# An antibody Fv against the FdsD subunit

The surface this antibody covers is a loop of mostly polar and acidic residues, together with the helices beside it. It belongs to FdsD, the delta subunit of NADH-dependent formate dehydrogenase from unclassified Porticoccaceae.

Target sequence: MPDSKRQRLVSQVNQIALNMSANGSEEMVADQVAQHLDKFWAPPMKDLITEQPGNEDIGLTSIGQMAVGNLLKILEKKQT

Starting Fv: VH: EVTLKESGPALVKPTQTLTLTCTFSGFSKKISGRSVGWIRQPPGKALEWLANIYVNDSKSYNPSLKNRLTISKDTSKNQVVLTMTNMDPVDTATYYCARLTLFAFHVWGQGTMVTVSS VL: DIQMTQSPSSLSASVGDRVTITCLASEDVRYQVAWYQQKPGKAPKLLIYAAKLELSGVPSRFSGSGSGTDYTLTISSLQPEDFATYYCQQLIKTPATFGGGTKVEIK

In silico complex, binder last:
Amino acid sequence: MPDSKRQRLVSQVNQIALNMSANGSEEMVADQVAQHLDKFWAPPMKDLITEQPGNEDIGLTSIGQMAVGNLLKILEKKQT
Amino acid sequence: EVTLKESGPALVKPTQTLTLTCTFSGFSKKISGRSVGWIRQPPGKALEWLANIYVNDSKSYNPSLKNRLTISKDTSKNQVVLTMTNMDPVDTATYYCARLTLFAFHVWGQGTMVTVSS
Amino acid sequence: DIQMTQSPSSLSASVGDRVTITCLASEDVRYQVAWYQQKPGKAPKLLIYAAKLELSGVPSRFSGSGSGTDYTLTISSLQPEDFATYYCQQLIKTPATFGGGTKVEIK
Repeated sequence: MPDSKRQRLVSQVNQIALNMSANGSEEMVADQVAQHLDKFWAPPMKDLITEQPGNEDIGLTSIGQMAVGNLLKILEKKQT
Repeated sequence: EVTLKESGPALVKPTQTLTLTCTFSGFSKKISGRSVGWIRQPPGKALEWLANIYVNDSKSYNPSLKNRLTISKDTSKNQVVLTMTNMDPVDTATYYCARLTLFAFHVWGQGTMVTVSS
Repeated sequence: DIQMTQSPSSLSASVGDRVTITCLASEDVRYQVAWYQQKPGKAPKLLIYAAKLELSGVPSRFSGSGSGTDYTLTISSLQPEDFATYYCQQLIKTPATFGGGTKVEIK
């Protein structure tokens, strides 16, 4: 269901951020993760991770939260 | 462009039930994929959160008002509905609906003033 | 519940001033702080989400900063249209909570 799909996406964001963690500062890593998600994730996946799908802490790390925020800003620009 | 608009009565008598609707309008946008919250503001006072309904249809309520509030989606009308029972003059406020995205209320309706008075 | 303690509750400033508004959360909110501007008779308008991310169309003089429990909204050079009430908000944990507001007035 949406919650279990969302949790898989959360785990993937955190893992991607971990895999990129040696690339530089947390801010640089968060930007690189966001660009990766924008390029490679399908639109429904990007919508699900940036929307508020439920009322509980979903388990994103600090870098993961920054990355999802950066992704939302990218998606916002495409709508304008 | 997508907009939200609150509708409901401007005047409610004490003890009555308030029903407010939040209508999404604009090209091809549907509430079924959106999270929506309700926030109120008494005249001259701070914002107070009331309730959210999420993409997965789960709901959350302000615990101080939990037994008085019900939130639901009516997807056939592209609306979110808030019901608040046992209204009292202290509930006089402007009521807003807003689209919830990434832990913030990104788009707000214009608000509807509800006065609770005999 | 996570309390959002906003300070100051009001301030007077002149056009061109640098204005700083702070918001202290009672526990770690992991960057999930939003800042809203509200003018009299109008709905709130989201300025900043995720502590630091400005919405499209928000002037560059607005910036957000902070981490953990301490968050700040800065207006680098106050303009006449910036006289309003500002609110911080968290929703990482239910219930959603707002700060008490900061009214920015002309000096």

All structures and binding effects described here are predicted, not measured. Numbering is sequential along each chain and follows no antibody scheme. Each candidate is made from the current lead and compared with it, and its mutations carry forward only if it takes the lead.

## CDR-H2 and the edges of the site

What does light-chain arginine 30 to histidine do in CDR-L1?

Result: The candidate is a poorer predicted binder. The arginine forms a salt bridge with target Asp57 and a hydrogen bond to the backbone of target Leu60. The variant has no reliable pose, but histidine, shorter and mostly uncharged, seems ill suited to those contacts.

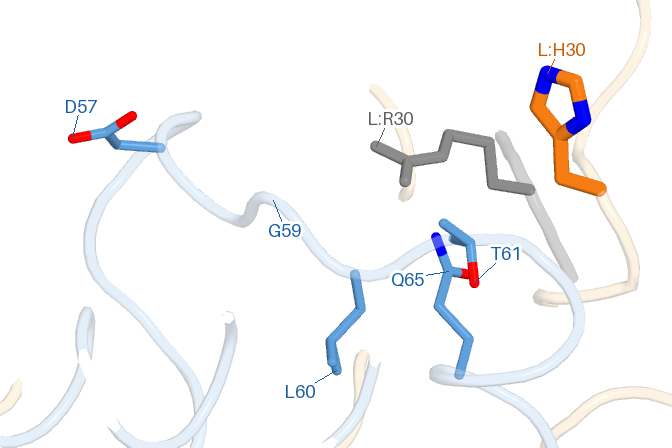
Light-chain arginine 30 (gray) to histidine (orange), with target Asp57, Leu60 and Gln65 in blue. The close-ups each come from a single predicted structure, whose polar contacts are dashed; the text follows the consensus of the predictions, so the two can differ.

What about heavy-chain tyrosine 54 to leucine, in CDR-H2?

Result: This is a poorer predicted binder. The tyrosine rests against Gln52, Gly54 and Asn55 of the target loop. Leucine's placement is uncertain, though it may cover that backbone less well than a flat ring.

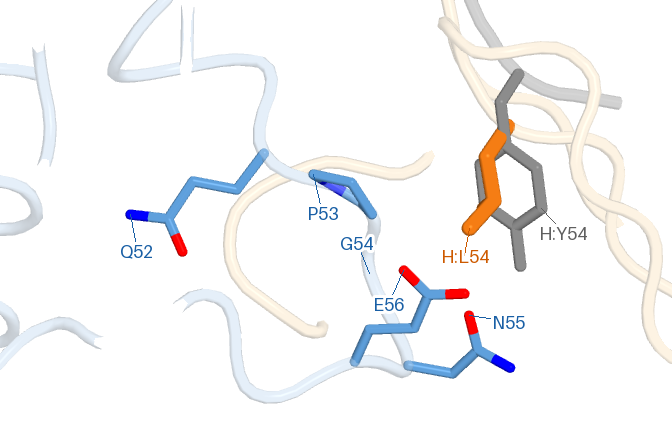
Heavy-chain tyrosine 54 to leucine, beside target Gln52, Gly54 and Asn55.

How does light-chain serine 56 to lysine fare in CDR-L2?

Result: Predicted binding is about the same, so serine stays. Serine only grazes target Glu76 and Thr80. Lysine also brushes target Lys77 and Gln79, but makes no firm contact.

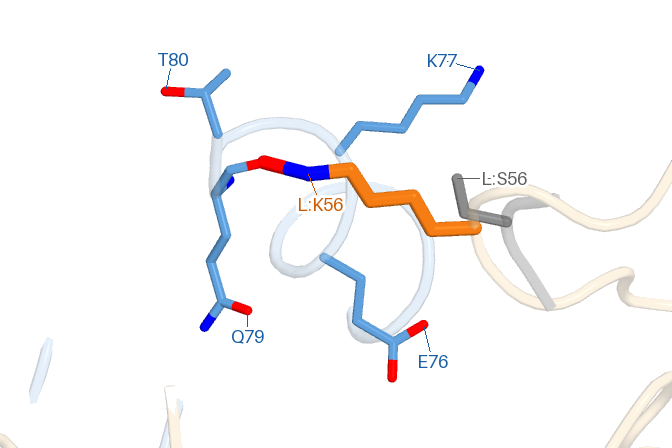
Light-chain serine 56 to lysine, near target Glu76, Lys77, Gln79 and Thr80.

What comes of combining heavy-chain tyrosine 54 to glutamate, asparagine 56 to arginine and threonine 101 to valine?

Result: Together they give a poorer predicted binder, with no dependable pose. In the current lead, the tyrosine covers the target loop, the asparagine hydrogen-bonds to target Asp3 and the Pro53 backbone, and the threonine meets target Leu72. Any of the mutations could be responsible.

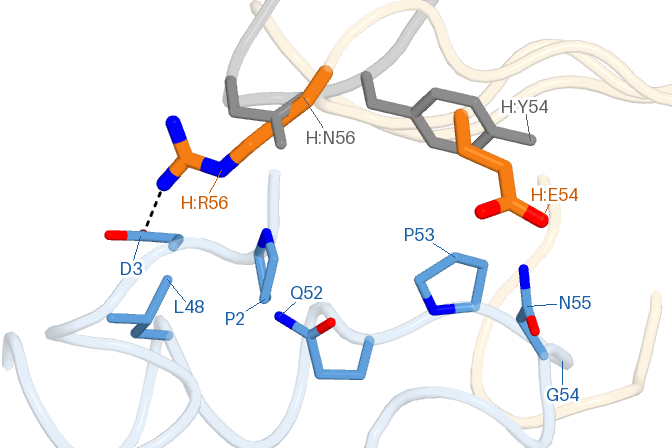
Heavy-chain tyrosine 54 to glutamate and asparagine 56 to arginine, near target Asp3, Gln52 and Pro53.

What does heavy-chain valine 55 to arginine do?

Result: It makes a better predicted binder, which becomes the current lead. Valine touches target Pro53, whereas arginine lies against target Leu48 and Glu51. Its length probably helps, and its charge may suit this acidic patch, although it forms no salt bridge. Elsewhere, heavy-chain His106 gains contact with target Leu72.

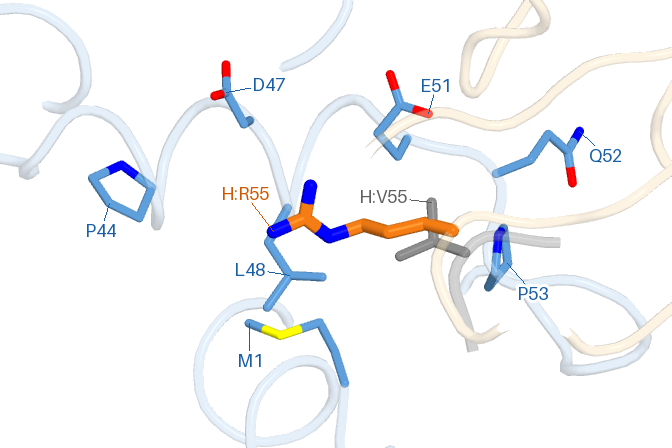
Heavy-chain valine 55 to arginine, with target Leu48, Glu51 and Pro53.

## The light-chain framework and the outer loops

What follows from light-chain tyrosine 49 to asparagine, in the framework?

Result: The candidate is a far poorer predicted binder. The tyrosine lies on target Gly69 and Leu72 and hydrogen-bonds to the backbone of target Gly69 and Lys73. Glycine leaves room for a ring against the helix, which asparagine probably cannot fill, though its pose is unresolved.

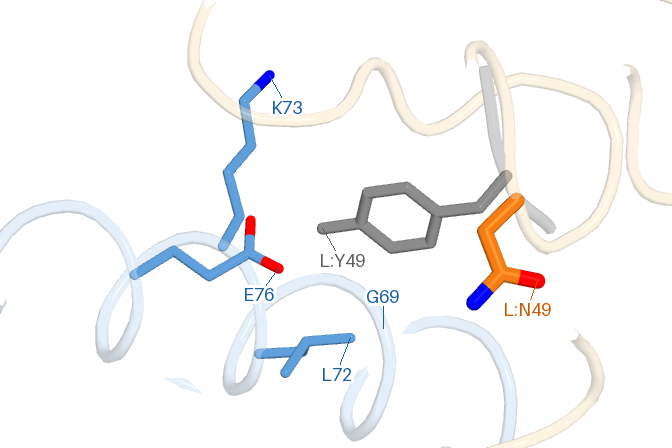
Light-chain tyrosine 49 to asparagine, beside target Gly69, Leu72 and Lys73.

How do heavy-chain arginine 34 to leucine and light-chain arginine 30 to lysine fare together?

Result: The candidate is a comparable predicted binder and is not kept. The leucine gives up a salt bridge to target Glu51. The lysine loses bonds to target Asp57, Leu60 and Gln65, merely skimming the last. A new salt bridge from heavy-chain Lys29 to target Asp47 may compensate.

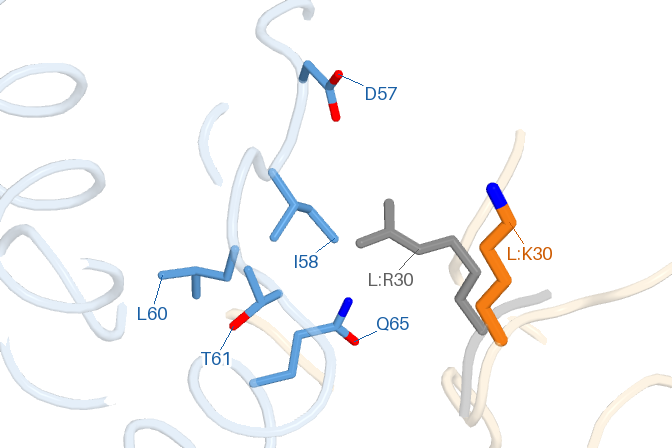
Light-chain arginine 30 to lysine, near target Asp57, Leu60 and Gln65.

What about heavy-chain tyrosine 54 to asparagine?

Result: This yields a far poorer predicted binder that cannot be placed reliably. A small amide presumably cannot replace the ring's broad contact with target Gln52 and Gly54.

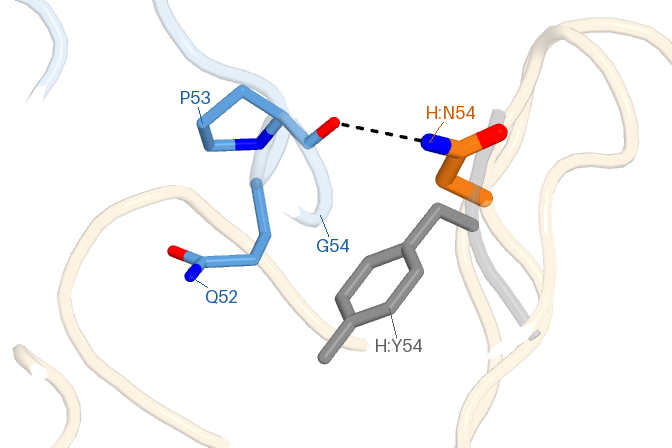
Heavy-chain tyrosine 54 to asparagine, with target Gln52, Pro53 and Gly54.

What if heavy-chain tyrosine 54 to phenylalanine accompanies light-chain arginine 30 to lysine?

Result: The pair makes a far poorer predicted binder. With the pose uncertain, the fate of the ring's contacts and the arginine's bonds is unknown. Lysine was tolerated earlier, which hints that the tyrosine hydroxyl matters, but neither mutation is tested alone and the contacts show no bond from that hydroxyl.

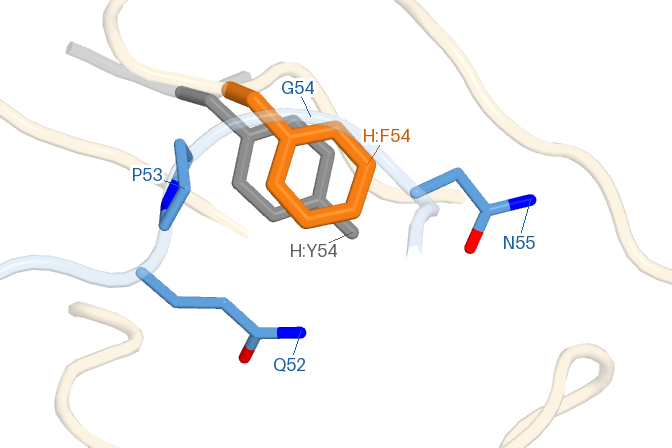
Heavy-chain tyrosine 54 to phenylalanine, beside target Gln52, Gly54 and Asn55.

What comes of heavy-chain serine 60 to glycine with light-chain arginine 30 to tyrosine and tyrosine 49 to phenylalanine?

Result: The combination is a poorer predicted binder. The glycine drops a faint contact with target Asn55, and light-chain Tyr30 trades the arginine's bonds for a glancing touch on target Gln65. Light-chain Phe49 sits on target Gly69 and Lys73 without the backbone hydrogen bonds. Lost polar contacts at either light-chain position could explain the decline.

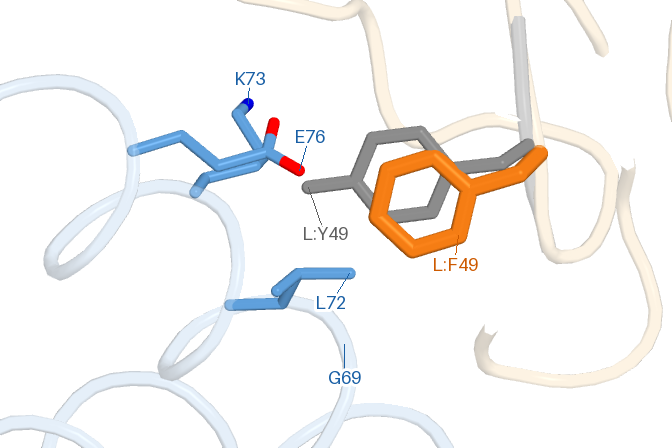
Light-chain tyrosine 49 to phenylalanine, with target Gly69, Leu72 and Lys73.

What does heavy-chain arginine 34 to glutamate do in CDR-H1?

Result: It gives a far poorer predicted binder, without a trustworthy pose. The arginine pairs with target Glu51. Since the candidate with leucine here held level, repulsion from target Glu51 and Asp47 seems a likelier cause than the lost salt bridge alone.

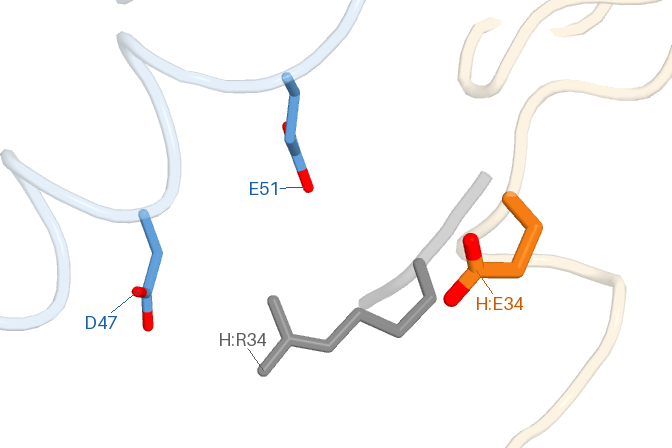
Heavy-chain arginine 34 to glutamate, near target Asp47 and Glu51.

How does light-chain tyrosine 31 to histidine fare?

Result: Predicted binding is essentially unchanged, and tyrosine stays. Although it touches target Met66 in the starting design, it has no steady contact in the current lead, and histidine makes none either.

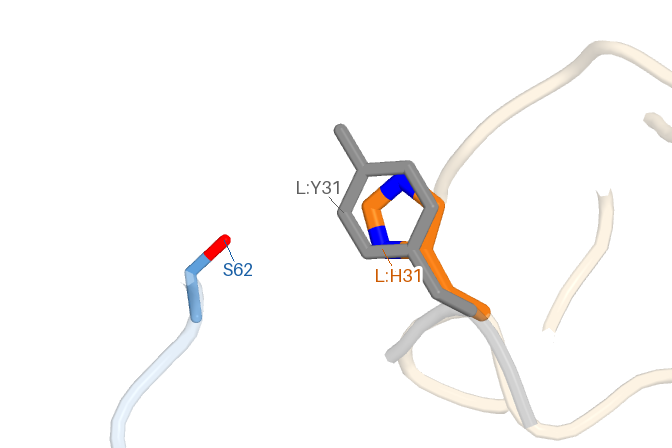
Light-chain tyrosine 31 to histidine, near target Ser62.

What about light-chain arginine 30 to leucine plus light-chain tyrosine 49 to leucine?

Result: This is a far poorer predicted binder, and its pose is in doubt. Leucine side chains cannot reproduce the salt bridge to target Asp57 or the hydrogen bonds to the target helix. The two effects cannot be separated.

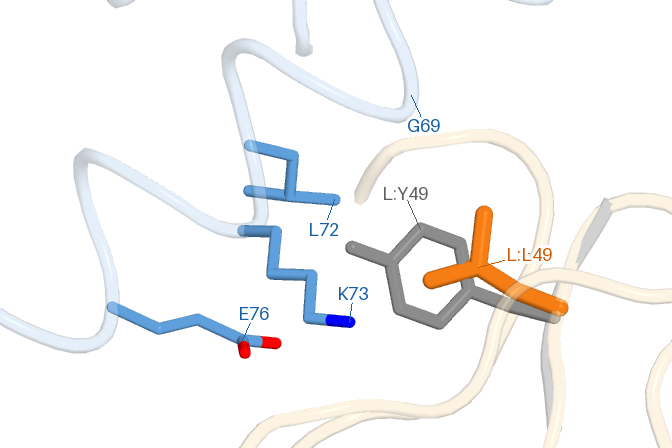
Light-chain tyrosine 49 to leucine, overlaid on the earlier design's pose, with target Gly69, Leu72 and Lys73.

## CDR-H3, CDR-L2 and their surroundings

What follows from heavy-chain asparagine 56 to leucine and histidine 106 to glutamate, with light-chain threonine 94 to tyrosine?

Result: The three make a far poorer predicted binder with no settled pose. In the current lead, the asparagine hydrogen-bonds to target Asp3, the histidine touches target Leu72 and bonds to Glu76, and the threonine has no lasting contact. Placing an acid beside target Glu76 is one plausible cause among several.

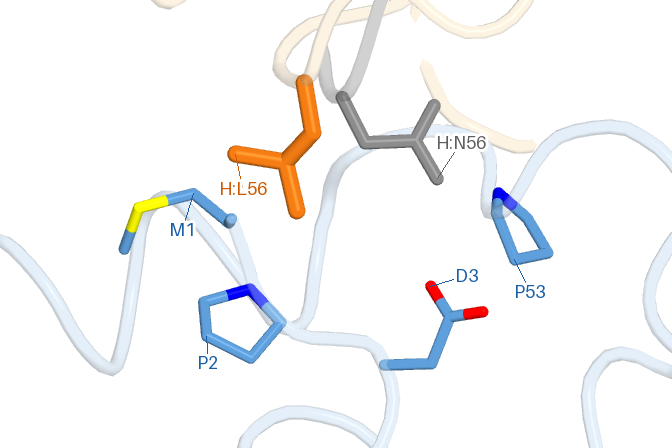
Heavy-chain asparagine 56 to leucine, overlaid on the earlier design's pose, with target Asp3 and Pro53.

What does light-chain tyrosine 49 to tryptophan do?

Result: The candidate is a far poorer predicted binder. Its geometry is uncertain, but the bulkier ring may fit badly over target Gly69 and Leu72, and it has no hydroxyl to offer the helix backbone.

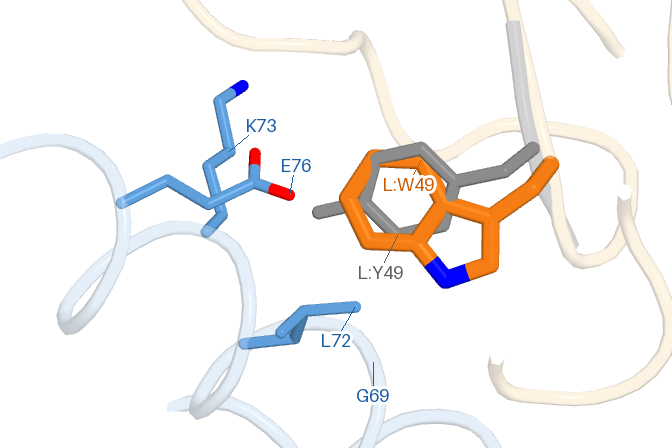
Light-chain tyrosine 49 to tryptophan, beside target Gly69, Leu72 and Lys73.

What comes of heavy-chain histidine 106 to arginine with light-chain glutamate 54 to proline and leucine 55 to arginine?

Result: This is a far better predicted binder, and all three mutations enter the current lead. Target Glu76, previously met by the histidine's hydrogen bond and the leucine's nonpolar surface, now forms salt bridges with both arginines. The proline retains a backbone hydrogen bond to target Lys73. Charge pairing probably drives the gain, though no mutation is isolated.

Elsewhere, heavy-chain Leu102 and Phe103 gain contact with target Gln52 and Gln65, respectively. Salt bridges from heavy-chain Arg34 to target Glu51 and light-chain Lys52 to target Glu27 disappear, as does the bond from light-chain Tyr49 to target Lys73.

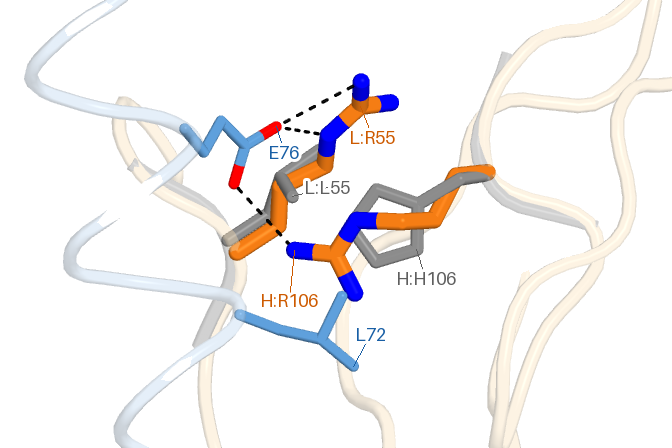
Heavy-chain histidine 106 to arginine and light-chain leucine 55 to arginine, with target Leu72 and Glu76.

How do light-chain leucine 53 to isoleucine and isoleucine 92 to arginine fare together?

Result: They give a better predicted binder, which becomes the current lead. Light-chain Ile53 rests on target Gly69 as leucine did, while Arg92 just reaches target Asp57 from a position that had no steady contact. Light-chain Arg30 adds a hydrogen bond to target Gln65, and light-chain Tyr49 regains its bond to target Lys73. The benefit may be indirect and cannot be assigned to either mutation.

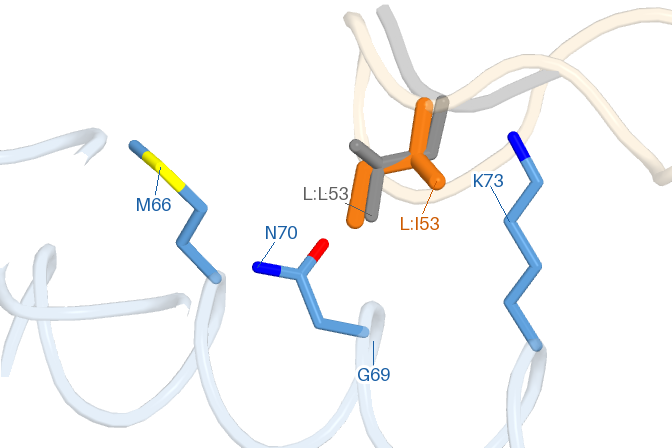
Light-chain leucine 53 to isoleucine, near target Met66, Gly69 and Lys73.

What about heavy-chain phenylalanine 103 to alanine?

Result: It makes a far poorer predicted binder. The ring lies against target Ile58, Gln65 and Gly69, whereas alanine touches target Gly54 and forms a backbone bond with target Pro53. Heavy-chain Leu102 loses its hold on target Thr50, Glu51 and Ile58 and meets Leu72 instead, while light-chain Arg30 regains a salt bridge to target Asp57. These shifts suggest that the ring anchors CDR-H3.

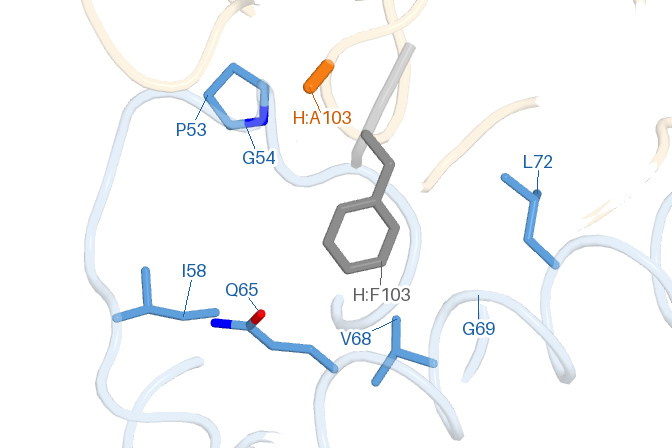
Heavy-chain phenylalanine 103 to alanine, with target Pro53, Gly54, Ile58, Gln65 and Gly69.

## The interface as a whole

The best design is a far better predicted binder than the start. It carries heavy-chain Arg55 and Arg106 with light-chain Ile53, Pro54, Arg55 and Arg92.

Final Fv: VH: EVTLKESGPALVKPTQTLTLTCTFSGFSKKISGRSVGWIRQPPGKALEWLANIYRNDSKSYNPSLKNRLTISKDTSKNQVVLTMTNMDPVDTATYYCARLTLFAFRVWGQGTMVTVSS VL: DIQMTQSPSSLSASVGDRVTITCLASEDVRYQVAWYQQKPGKAPKLLIYAAKIPRSGVPSRFSGSGSGTDYTLTISSLQPEDFATYYCQQLRKTPATFGGGTKVEIK

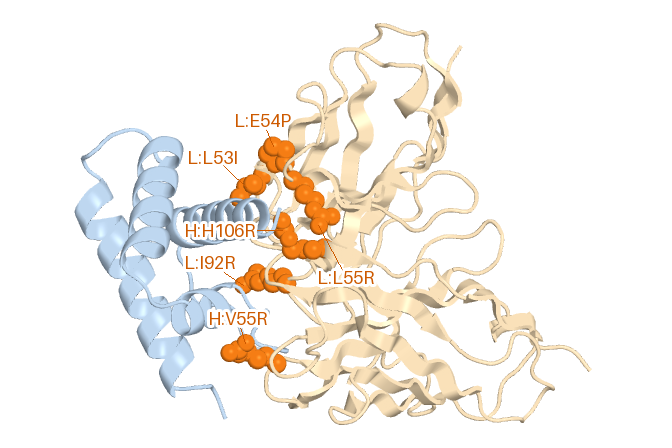
The final complex, with the target pale blue, the binder pale orange and side chains that differ from the start as orange spheres.

The predictions favor a hydrophobic CDR-H3 centre, with heavy-chain Leu102 and Phe103 against target Ile58 and the adjoining helix. They also favor tyrosine at heavy-chain 54 and light-chain 49, where each ring lies over a target glycine. Every candidate replacing either tyrosine fares worse, even with another aromatic residue.

Around that centre, they favor arginine near the target's acids: heavy-chain Arg55 and Arg99 by target Glu51, and heavy-chain Arg106 and light-chain Arg55 at target Glu76. Light-chain Arg30 supplies hydrogen bonds, and no candidate replacing it improves predicted binding. The changes tried at light-chain 31 and 56 matter little. The predictions argue against shrinking heavy-chain Phe103, exchanging the two tyrosines, or placing negative charge opposite target Glu51 and, less certainly, Glu76.